# Minibinder variants against 3,4-dihydroxy-2-butanone 4-phosphate synthase

The binder covered a surface made mostly of loops on 3,4-dihydroxy-2-butanone 4-phosphate synthase from Shewanella piezotolerans, where hydrophobic side chains lay among exposed backbone groups and charged residues. The 94-residue minibinder faced it mainly with its second and third helices. All structures and binding effects described here were computed, and none was measured.

Target sequence: MNQSLLAPYGNAIERVNAALTALREGKGVLVVDDEDRENEGDLIYSAETLTNEQMALLIRECSGIVCLCLTDERITQLELPPMVVDNNSQYGTAFTVSIEAKEGVTTGVSAADRVTTVKAAIADGAKPGDLARPGHVYPLRARPGGVLERRGHTEGTVDLMKLAGLKPFGVLCEVTLPDGTMARLPEIVEFGQQHNMPVLTIEDIVAYRNSQ

Starting binder sequence: PSIEEMLLEKYDEAKRNAGNNYKLYMYSWYMAILFIQHMRGEGKKLSPEFLRAFKELQDAMVDYVENGLDPDEFRERYLKLLDKLADIMLRAVR

In silico complex, binder last:
Amino acid sequence: MNQSLLAPYGNAIERVNAALTALREGKGVLVVDDEDRENEGDLIYSAETLTNEQMALLIRECSGIVCLCLTDERITQLELPPMVVDNNSQYGTAFTVSIEAKEGVTTGVSAADRVTTVKAAIADGAKPGDLARPGHVYPLRARPGGVLERRGHTEGTVDLMKLAGLKPFGVLCEVTLPDGTMARLPEIVEFGQQHNMPVLTIEDIVAYRNSQ
Amino acid sequence: PSIEEMLLEKYDEAKRNAGNNYKLYMYSWYMAILFIQHMRGEGKKLSPEFLRAFKELQDAMVDYVENGLDPDEFRERYLKLLDKLADIMLRAVR
Repeated sequence: MNQSLLAPYGNAIERVNAALTALREGKGVLVVDDEDRENEGDLIYSAETLTNEQMALLIRECSGIVCLCLTDERITQLELPPMVVDNNSQYGTAFTVSIEAKEGVTTGVSAADRVTTVKAAIADGAKPGDLARPGHVYPLRARPGGVLERRGHTEGTVDLMKLAGLKPFGVLCEVTLPDGTMARLPEIVEFGQQHNMPVLTIEDIVAYRNSQ
Repeated sequence: PSIEEMLLEKYDEAKRNAGNNYKLYMYSWYMAILFIQHMRGEGKKLSPEFLRAFKELQDAMVDYVENGLDPDEFRERYLKLLDKLADIMLRAVR
């Protein structure tokens, strides 16, 4: 059933290659995870090329929880402690304390202010002191092994950025329907058509990495 | 602390900071993220009721930040929505 909805996008390798092309062009991509995991579709942008217009789209069309996927190294560099000290679930999303840029923001909530916060966190040489805690951007720690270690949107985001040759940081938010419920694959395909964005799965990224 | 205690702490922080609309938003969303992290860590799905209530909070903030909603009208609307959302979350973890 879900395989037929993805057929217009090609096979797994073709879907990943289309996503890498879109990311290199500074465009967004849509990633769906396994039905027996979150069964969600995330809108993903490179943090490096993120624009105010892209952040505004995330705020309007997604859950409003704008997450910044960071490598484990960057989390350590920025000294970002986990939001919950002891998360006993091995499957739980690795939220850190939220962040906000100390410079160049007013409320921290607007699209422009959240972009400024993202750019501060991913800057070469970014320091812990560049960020206030808490804030309105929610960092996620990616496992170092990527999707081969954990089949999550966090790891998929960082893997895609690495494969595209971009800084290994991306912004994601779960796509929602107008009533606030989660978009599933049929609605994600429709969203992709409306916004001219490629659609792929976490499994596609796994297959791609295993083929390299 | 238990998830109920953590949620109540952030709910109380949001209410204590309700005189600053951006802090009200910040603590209420931190509360929601704690709940989401807990539910997903338990392998539980987020209910449609929760998702609709959470969307209502998001819409109020967008109206305030992007569409010029009056700060006092925002606060009154948002606090009612926050109380509804908090009730949904607390019932789910009790």

Mutations always refer to the binder. Each round was built on and compared with the current lead, initially the starting design.

Round 1. The mutations p.Tyr25Trp and p.Gln58Phe enlarged two side chains. On helix 2, Tyr25 had rested against target Val109 and His136 and hydrogen-bonded to Arg114; on helix 3, Gln58 had hydrogen-bonded to the target backbone at Ile59 and Cys62. Predicted binding was far weaker, and the binder could not be placed reliably. Phenylalanine cannot supply glutamine's hydrogen bonds, and tryptophan may have crowded its site, so either could have been responsible.

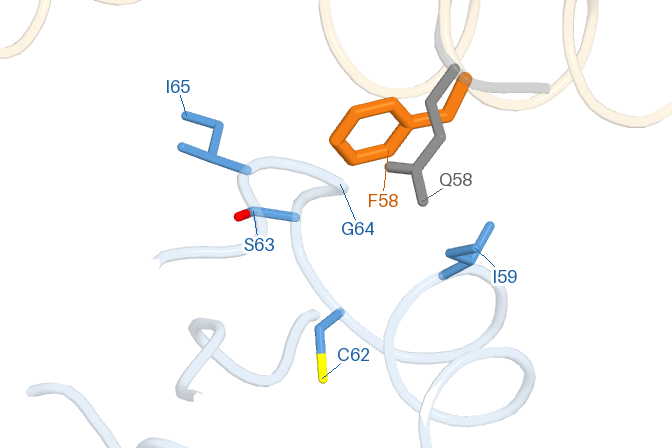
The p.Gln58Phe variant laid onto the earlier pose, with the old side chain gray, the new one orange, and target Ile59, Cys62 and their neighbors blue. These views use one predicted model apiece and draw its polar contacts as dashes; the text follows the consensus of the predictions, so the two can differ.

Round 2. Here p.Phe54Thr replaced a helix 3 ring that lay against target Ile65, while p.Gln58Tyr replaced the backbone-binding glutamine. The calculation strongly disfavored the pair. No dependable pose emerged, but lost hydrophobic cover for Ile65 and excess bulk beside the target backbone were both plausible causes.

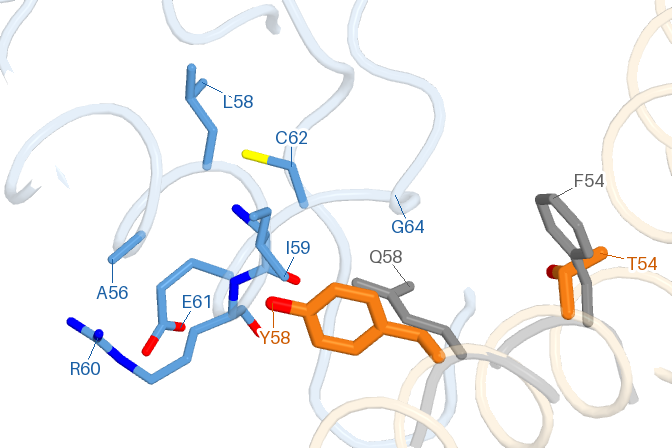
The mutations p.Gln58Tyr and p.Phe54Thr, overlaid on the earlier pose near target Ile59, Arg60, Cys62 and Gly64.

Round 3. Helix 2 received p.Ile33Lys and p.Gln37Met. Ile33 had nestled among target Ile65, Met83, Phe95 and Tyr138, while Gln37 had touched Val84 and Phe95 and hydrogen-bonded to the Thr93 backbone. The combination was expected to reduce affinity sharply, and its binding geometry was uncertain. Burying a charge in a hydrophobic patch was probably costly, though methionine also lacked glutamine's hydrogen-bonding amide.

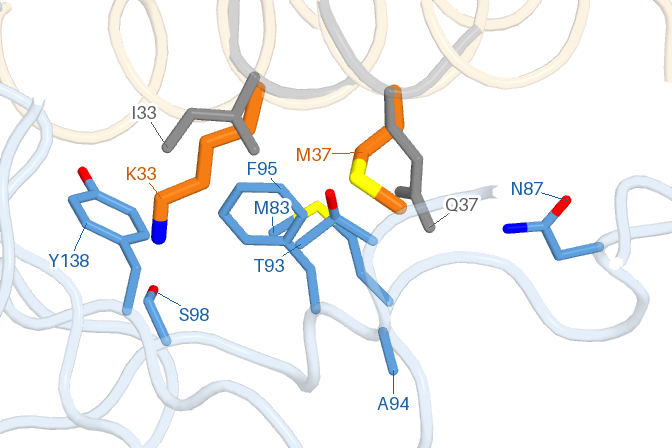
The mutations p.Gln37Met and p.Ile33Lys, superimposed on the earlier pose beside target Met83, Thr93, Phe95 and Tyr138.

Round 4. On its own, p.Ile33Val removed one carbon from the side chain facing target Ile65, Met83, Phe95 and Tyr138. Predicted binding was much stronger, and this variant became the current lead. Val33 kept the same partners. Nearby, binder Tyr30 gained contact with target Val97 and Ser98, and its backbone hydrogen-bonded to Tyr138, although binder Val65 lost touch with target Val109. The smaller, still hydrophobic residue may have let helix 2 settle more snugly.

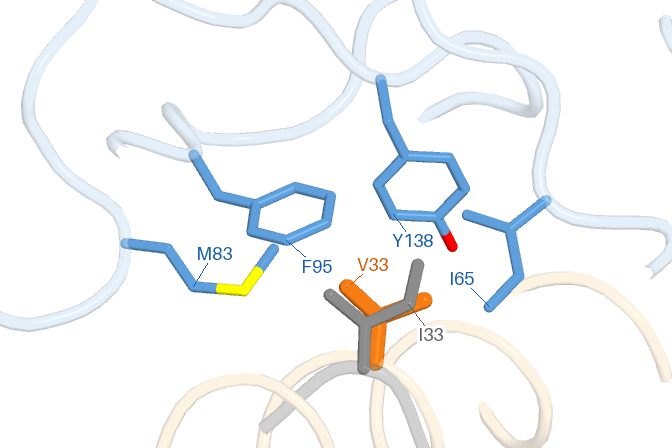
The p.Ile33Val site among target Ile65, Met83, Phe95 and Tyr138.

Round 5. Next, p.Met26Gln was combined with p.Gln58Thr. Met26, on helix 2, had lain along target Pro134, Gly135 and His136, and Gln58 had bonded to the backbone of Ile59 and Cys62. The predicted effect was strongly negative. Gln26 only grazed Pro134, and Thr58 found no lasting partner. The binder shifted, bringing its Pro48 against target Thr181 but costing its Tyr22, Trp29 and Tyr30 some contacts. Threonine was probably too short to reach the backbone, and glutamine perhaps too polar to replace methionine.

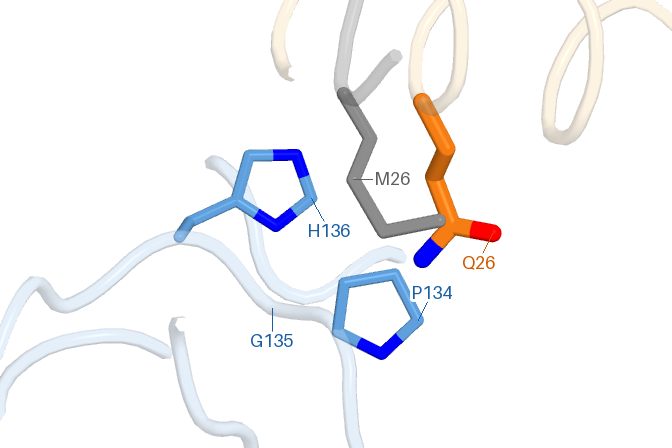
The p.Met26Gln site beside target Pro134, Gly135 and His136.

Round 6. The mutations p.Tyr30Trp and p.Arg40Lys both fell on helix 2. Tyr30 had covered target Met83, Val97, Ser98 and Pro134, with its backbone bonded to Tyr138; Arg40 had formed salt bridges with target Glu40 and Glu174. This pair was computed to be highly unfavorable and gave no trustworthy pose. The larger ring may not have fitted, or lysine may have served the acidic cluster less well.

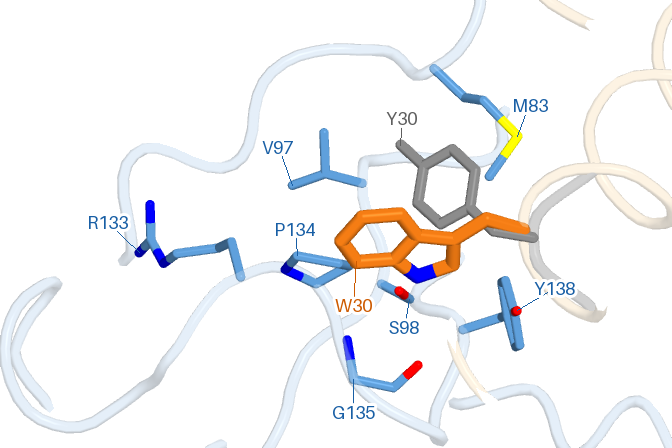
The p.Tyr30Trp variant laid onto the earlier pose near target Met83, Val97, Ser98 and Pro134.

Round 7. Two helix 2 side chains were shortened by p.Tyr25Asn and p.Leu34Val. Tyr25 had contacted target Val109 and His136, and Leu34 had leaned on Met83. Predicted binding was much weaker. Asn25 hydrogen-bonded to His136, but Val34 scarcely reached Met83. In a shifted pose, binder Tyr22 and Trp29 exchanged some contacts for others, and Tyr30 lost target Val97. The new hydrogen bonds apparently could not compensate for disturbed packing.

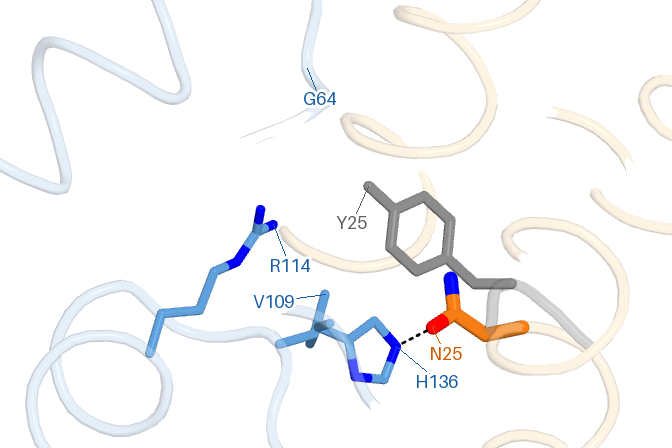
The p.Tyr25Asn site with target Gly64, Val109, Arg114 and His136.

Round 8. The single mutation p.Gln37Asn shortened the amide side chain that had touched target Phe95 and bonded to the Thr93 backbone. It was heavily disfavored by the calculation. Asn37 lost both interactions and merely brushed target Val84, suggesting that, in this version of the binder, the shorter residue lacked the necessary reach.

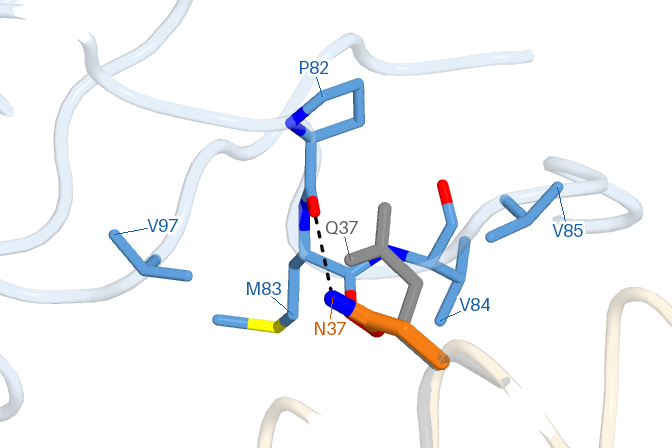
The p.Gln37Asn site near target Met83, Val84 and Val97, with the old binder laid onto the new pose.

Round 9. Helix 3 received p.Gln58Lys and p.Val62Leu. Gln58 had bonded to the backbone of target Ile59 and Cys62, whereas binder Val62 had no consistent target contact. The pair was expected to enhance affinity and joined Val33 in the current lead. Lys58 kept those bonds, added one to the backbone of target Arg60 and lay against that residue; Leu62 only skimmed Ile59. Binder Trp29, Leu51 and Lys55 gained contacts with target Ile65, Met182 and Pro178, respectively, though Trp29 lost its hydrogen bond to Gly64. Lysine's flexible chain and charged tip plausibly suited the carbonyls at the end of a target helix, but its contribution was not separated from leucine's.

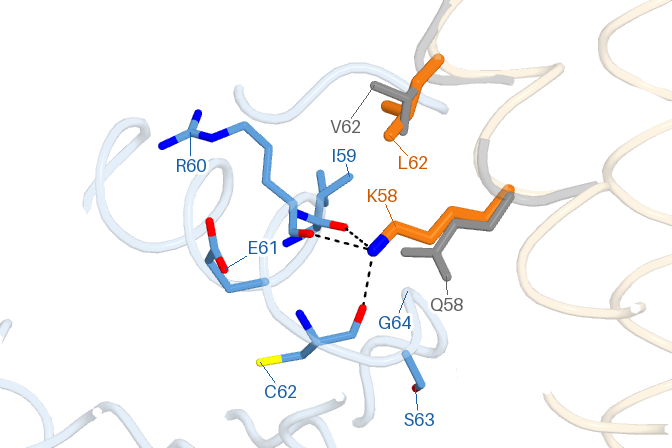
The mutations p.Gln58Lys and p.Val62Leu beside the target segment from Ile59 to Gly64.

Round 10. This round paired p.Trp29His with p.Arg40Lys. Trp29, on helix 2, had rested on target Gly64 and Ile65, and Arg40 had formed salt bridges with Glu38, Glu40 and Glu174. Predicted binding was essentially unchanged, so neither mutation was kept. His29 touched Ile65 and Tyr138 and hydrogen-bonded to Tyr138 and the Gly64 backbone, while Lys40 retained Glu38 and Glu40 but lost Glu174. Gains and losses may have cancelled. The tolerance of lysine here cast more suspicion on Trp30 in round 6.

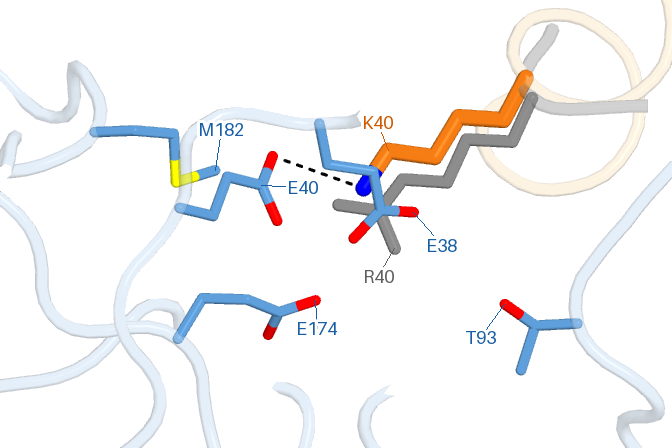
The p.Arg40Lys site with target Glu38, Glu40 and Glu174.

Round 11. The mutation p.Tyr25Ile replaced the ring against target Val109 and His136, and p.Gln37Asn again shortened the side chain at Thr93 and Phe95. The predicted effect was about neutral, leaving the current lead in place. Ile25 hardly met His136, and binder Val65 gained contact with target Ser110. This time Asn37 preserved both the Thr93 backbone bond and the Phe95 contact, so its reach seemed to depend on the rest of the binder.

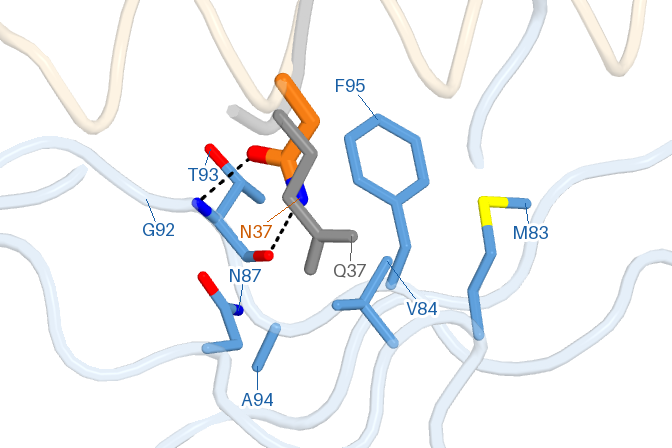
The p.Gln37Asn site near target Val84, Thr93 and Phe95.

Round 12. With p.Lys58His and p.Leu62Met, the lysine bonded to the backbone of target Ile59, Arg60 and Cys62 was replaced, along with the leucine grazing Ile59. The changes were computed to be very unfavorable, and no reliable placement was found. Histidine's shorter, rigid side chain probably could not reproduce lysine's bonds, although methionine may also have contributed.

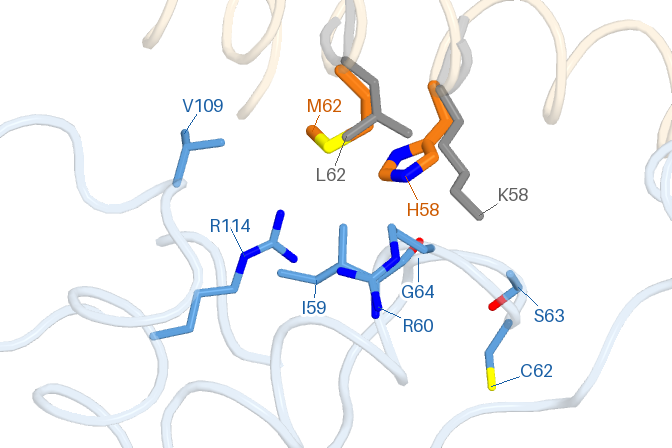
The mutations p.Lys58His and p.Leu62Met, overlaid on the earlier pose near target Ile59, Arg60 and Cys62.

Round 13. Here p.Tyr25Ile accompanied p.Pro48Asn. Tyr25 had lain against target Val109 and His136, while Pro48, on helix 3, had only just reached Thr181. The calculation favored the pair, and both entered the current lead. Asn48 settled against Thr181, and binder Arg52 gained contact with that residue and a salt bridge to target Asp179. Ile25 touched its neighbors only lightly, and binder Met61 lost Val109. Replacing proline may have helped helix 3 approach the Thr181 loop, but neither mutation was tested alone.

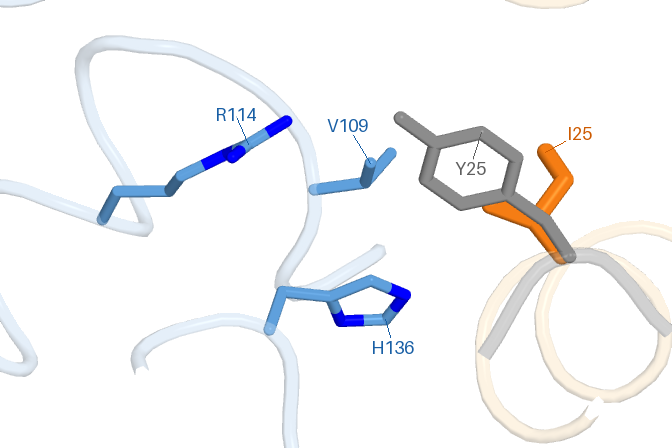
The p.Tyr25Ile site with target Val109, Arg114 and His136.

Round 14. Two methionines were replaced through p.Met6Ala and p.Met26His. Met6 had reached from helix 1 to target Val84, and Met26 had covered Pro134, Gly135 and His136. Predicted binding was weaker. Ala6 made no persistent contact, His26 lost Gly135, and binder Tyr30 lost its interactions with target Val97 and Tyr138. Poorer hydrophobic packing at either mutated site could have explained the decline.

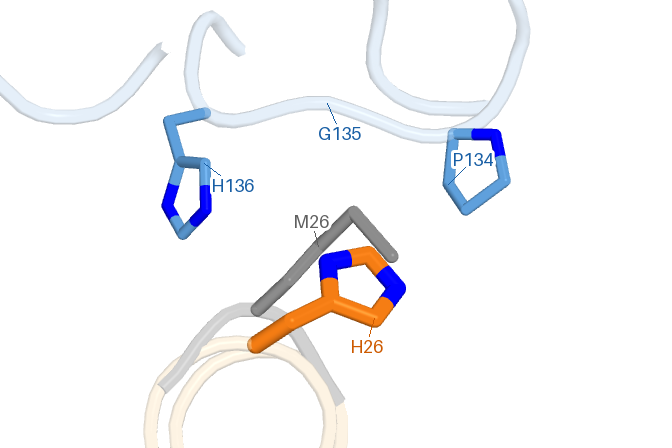
The p.Met26His site against target Pro134, Gly135 and His136.

Round 15. The mutation p.Ile36Val trimmed a helix 2 residue in marginal contact with target Ile65. Expected affinity stayed about the same, and the change was not kept. Val36 remained at the fringe of Ile65, suggesting that the extra carbon mattered little, although the backbone of binder Tyr30 lost its bond to target Tyr138.

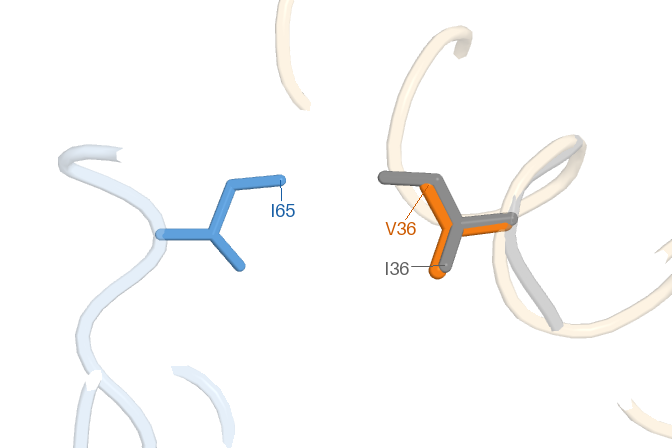
The p.Ile36Val site beside target Ile65.

The best design overall came from round 13 and carried p.Tyr25Ile, p.Ile33Val, p.Pro48Asn, p.Gln58Lys and p.Val62Leu. Its interface was modelled with confidence, and its predicted binding was far stronger than that of the start.

Final binder sequence: PSIEEMLLEKYDEAKRNAGNNYKLIMYSWYMAVLFIQHMRGEGKKLSNEFLRAFKELKDAMLDYVENGLDPDEFRERYLKLLDKLADIMLRAVR

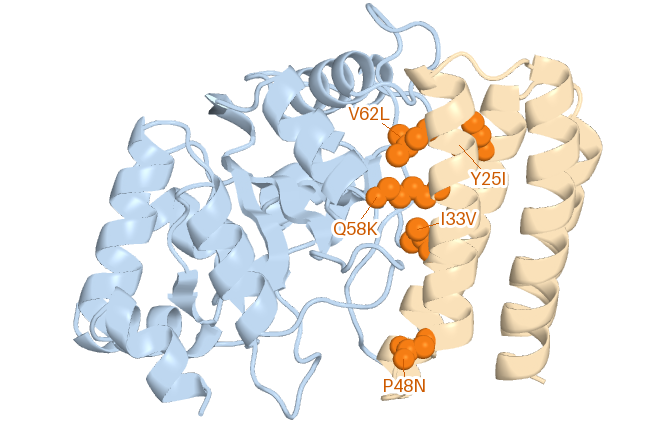
The final complex, with the target pale blue, the binder pale orange and side chains that differ from the start as orange spheres.

For this target, the predictions favored a compact hydrophobic residue at binder position 33, facing target Ile65, Met83, Phe95 and Tyr138; valine there was the only gain traced to a single mutation. Around it, the favored binder kept nonpolar packing through Met26, Tyr30, Leu34 and Phe54. Its polar anchors were Gln37, more dependable than asparagine at the target Thr93 backbone, and a positive charge at position 40 facing the target's glutamates. On helix 3, the calculations preferred a long hydrogen-bond donor, Lys58, together with Leu62. They also favored Asn48 beside the target's Thr181 loop, together with Ile25 on helix 2.

The predictions argued against lysine at binder position 33, rings or threonine at 58, polar replacements at 26, tryptophan at 30, tryptophan or asparagine at 25, and smaller residues at 34 or 54. Each of these cautions came from paired mutations, so the individual costs remained uncertain.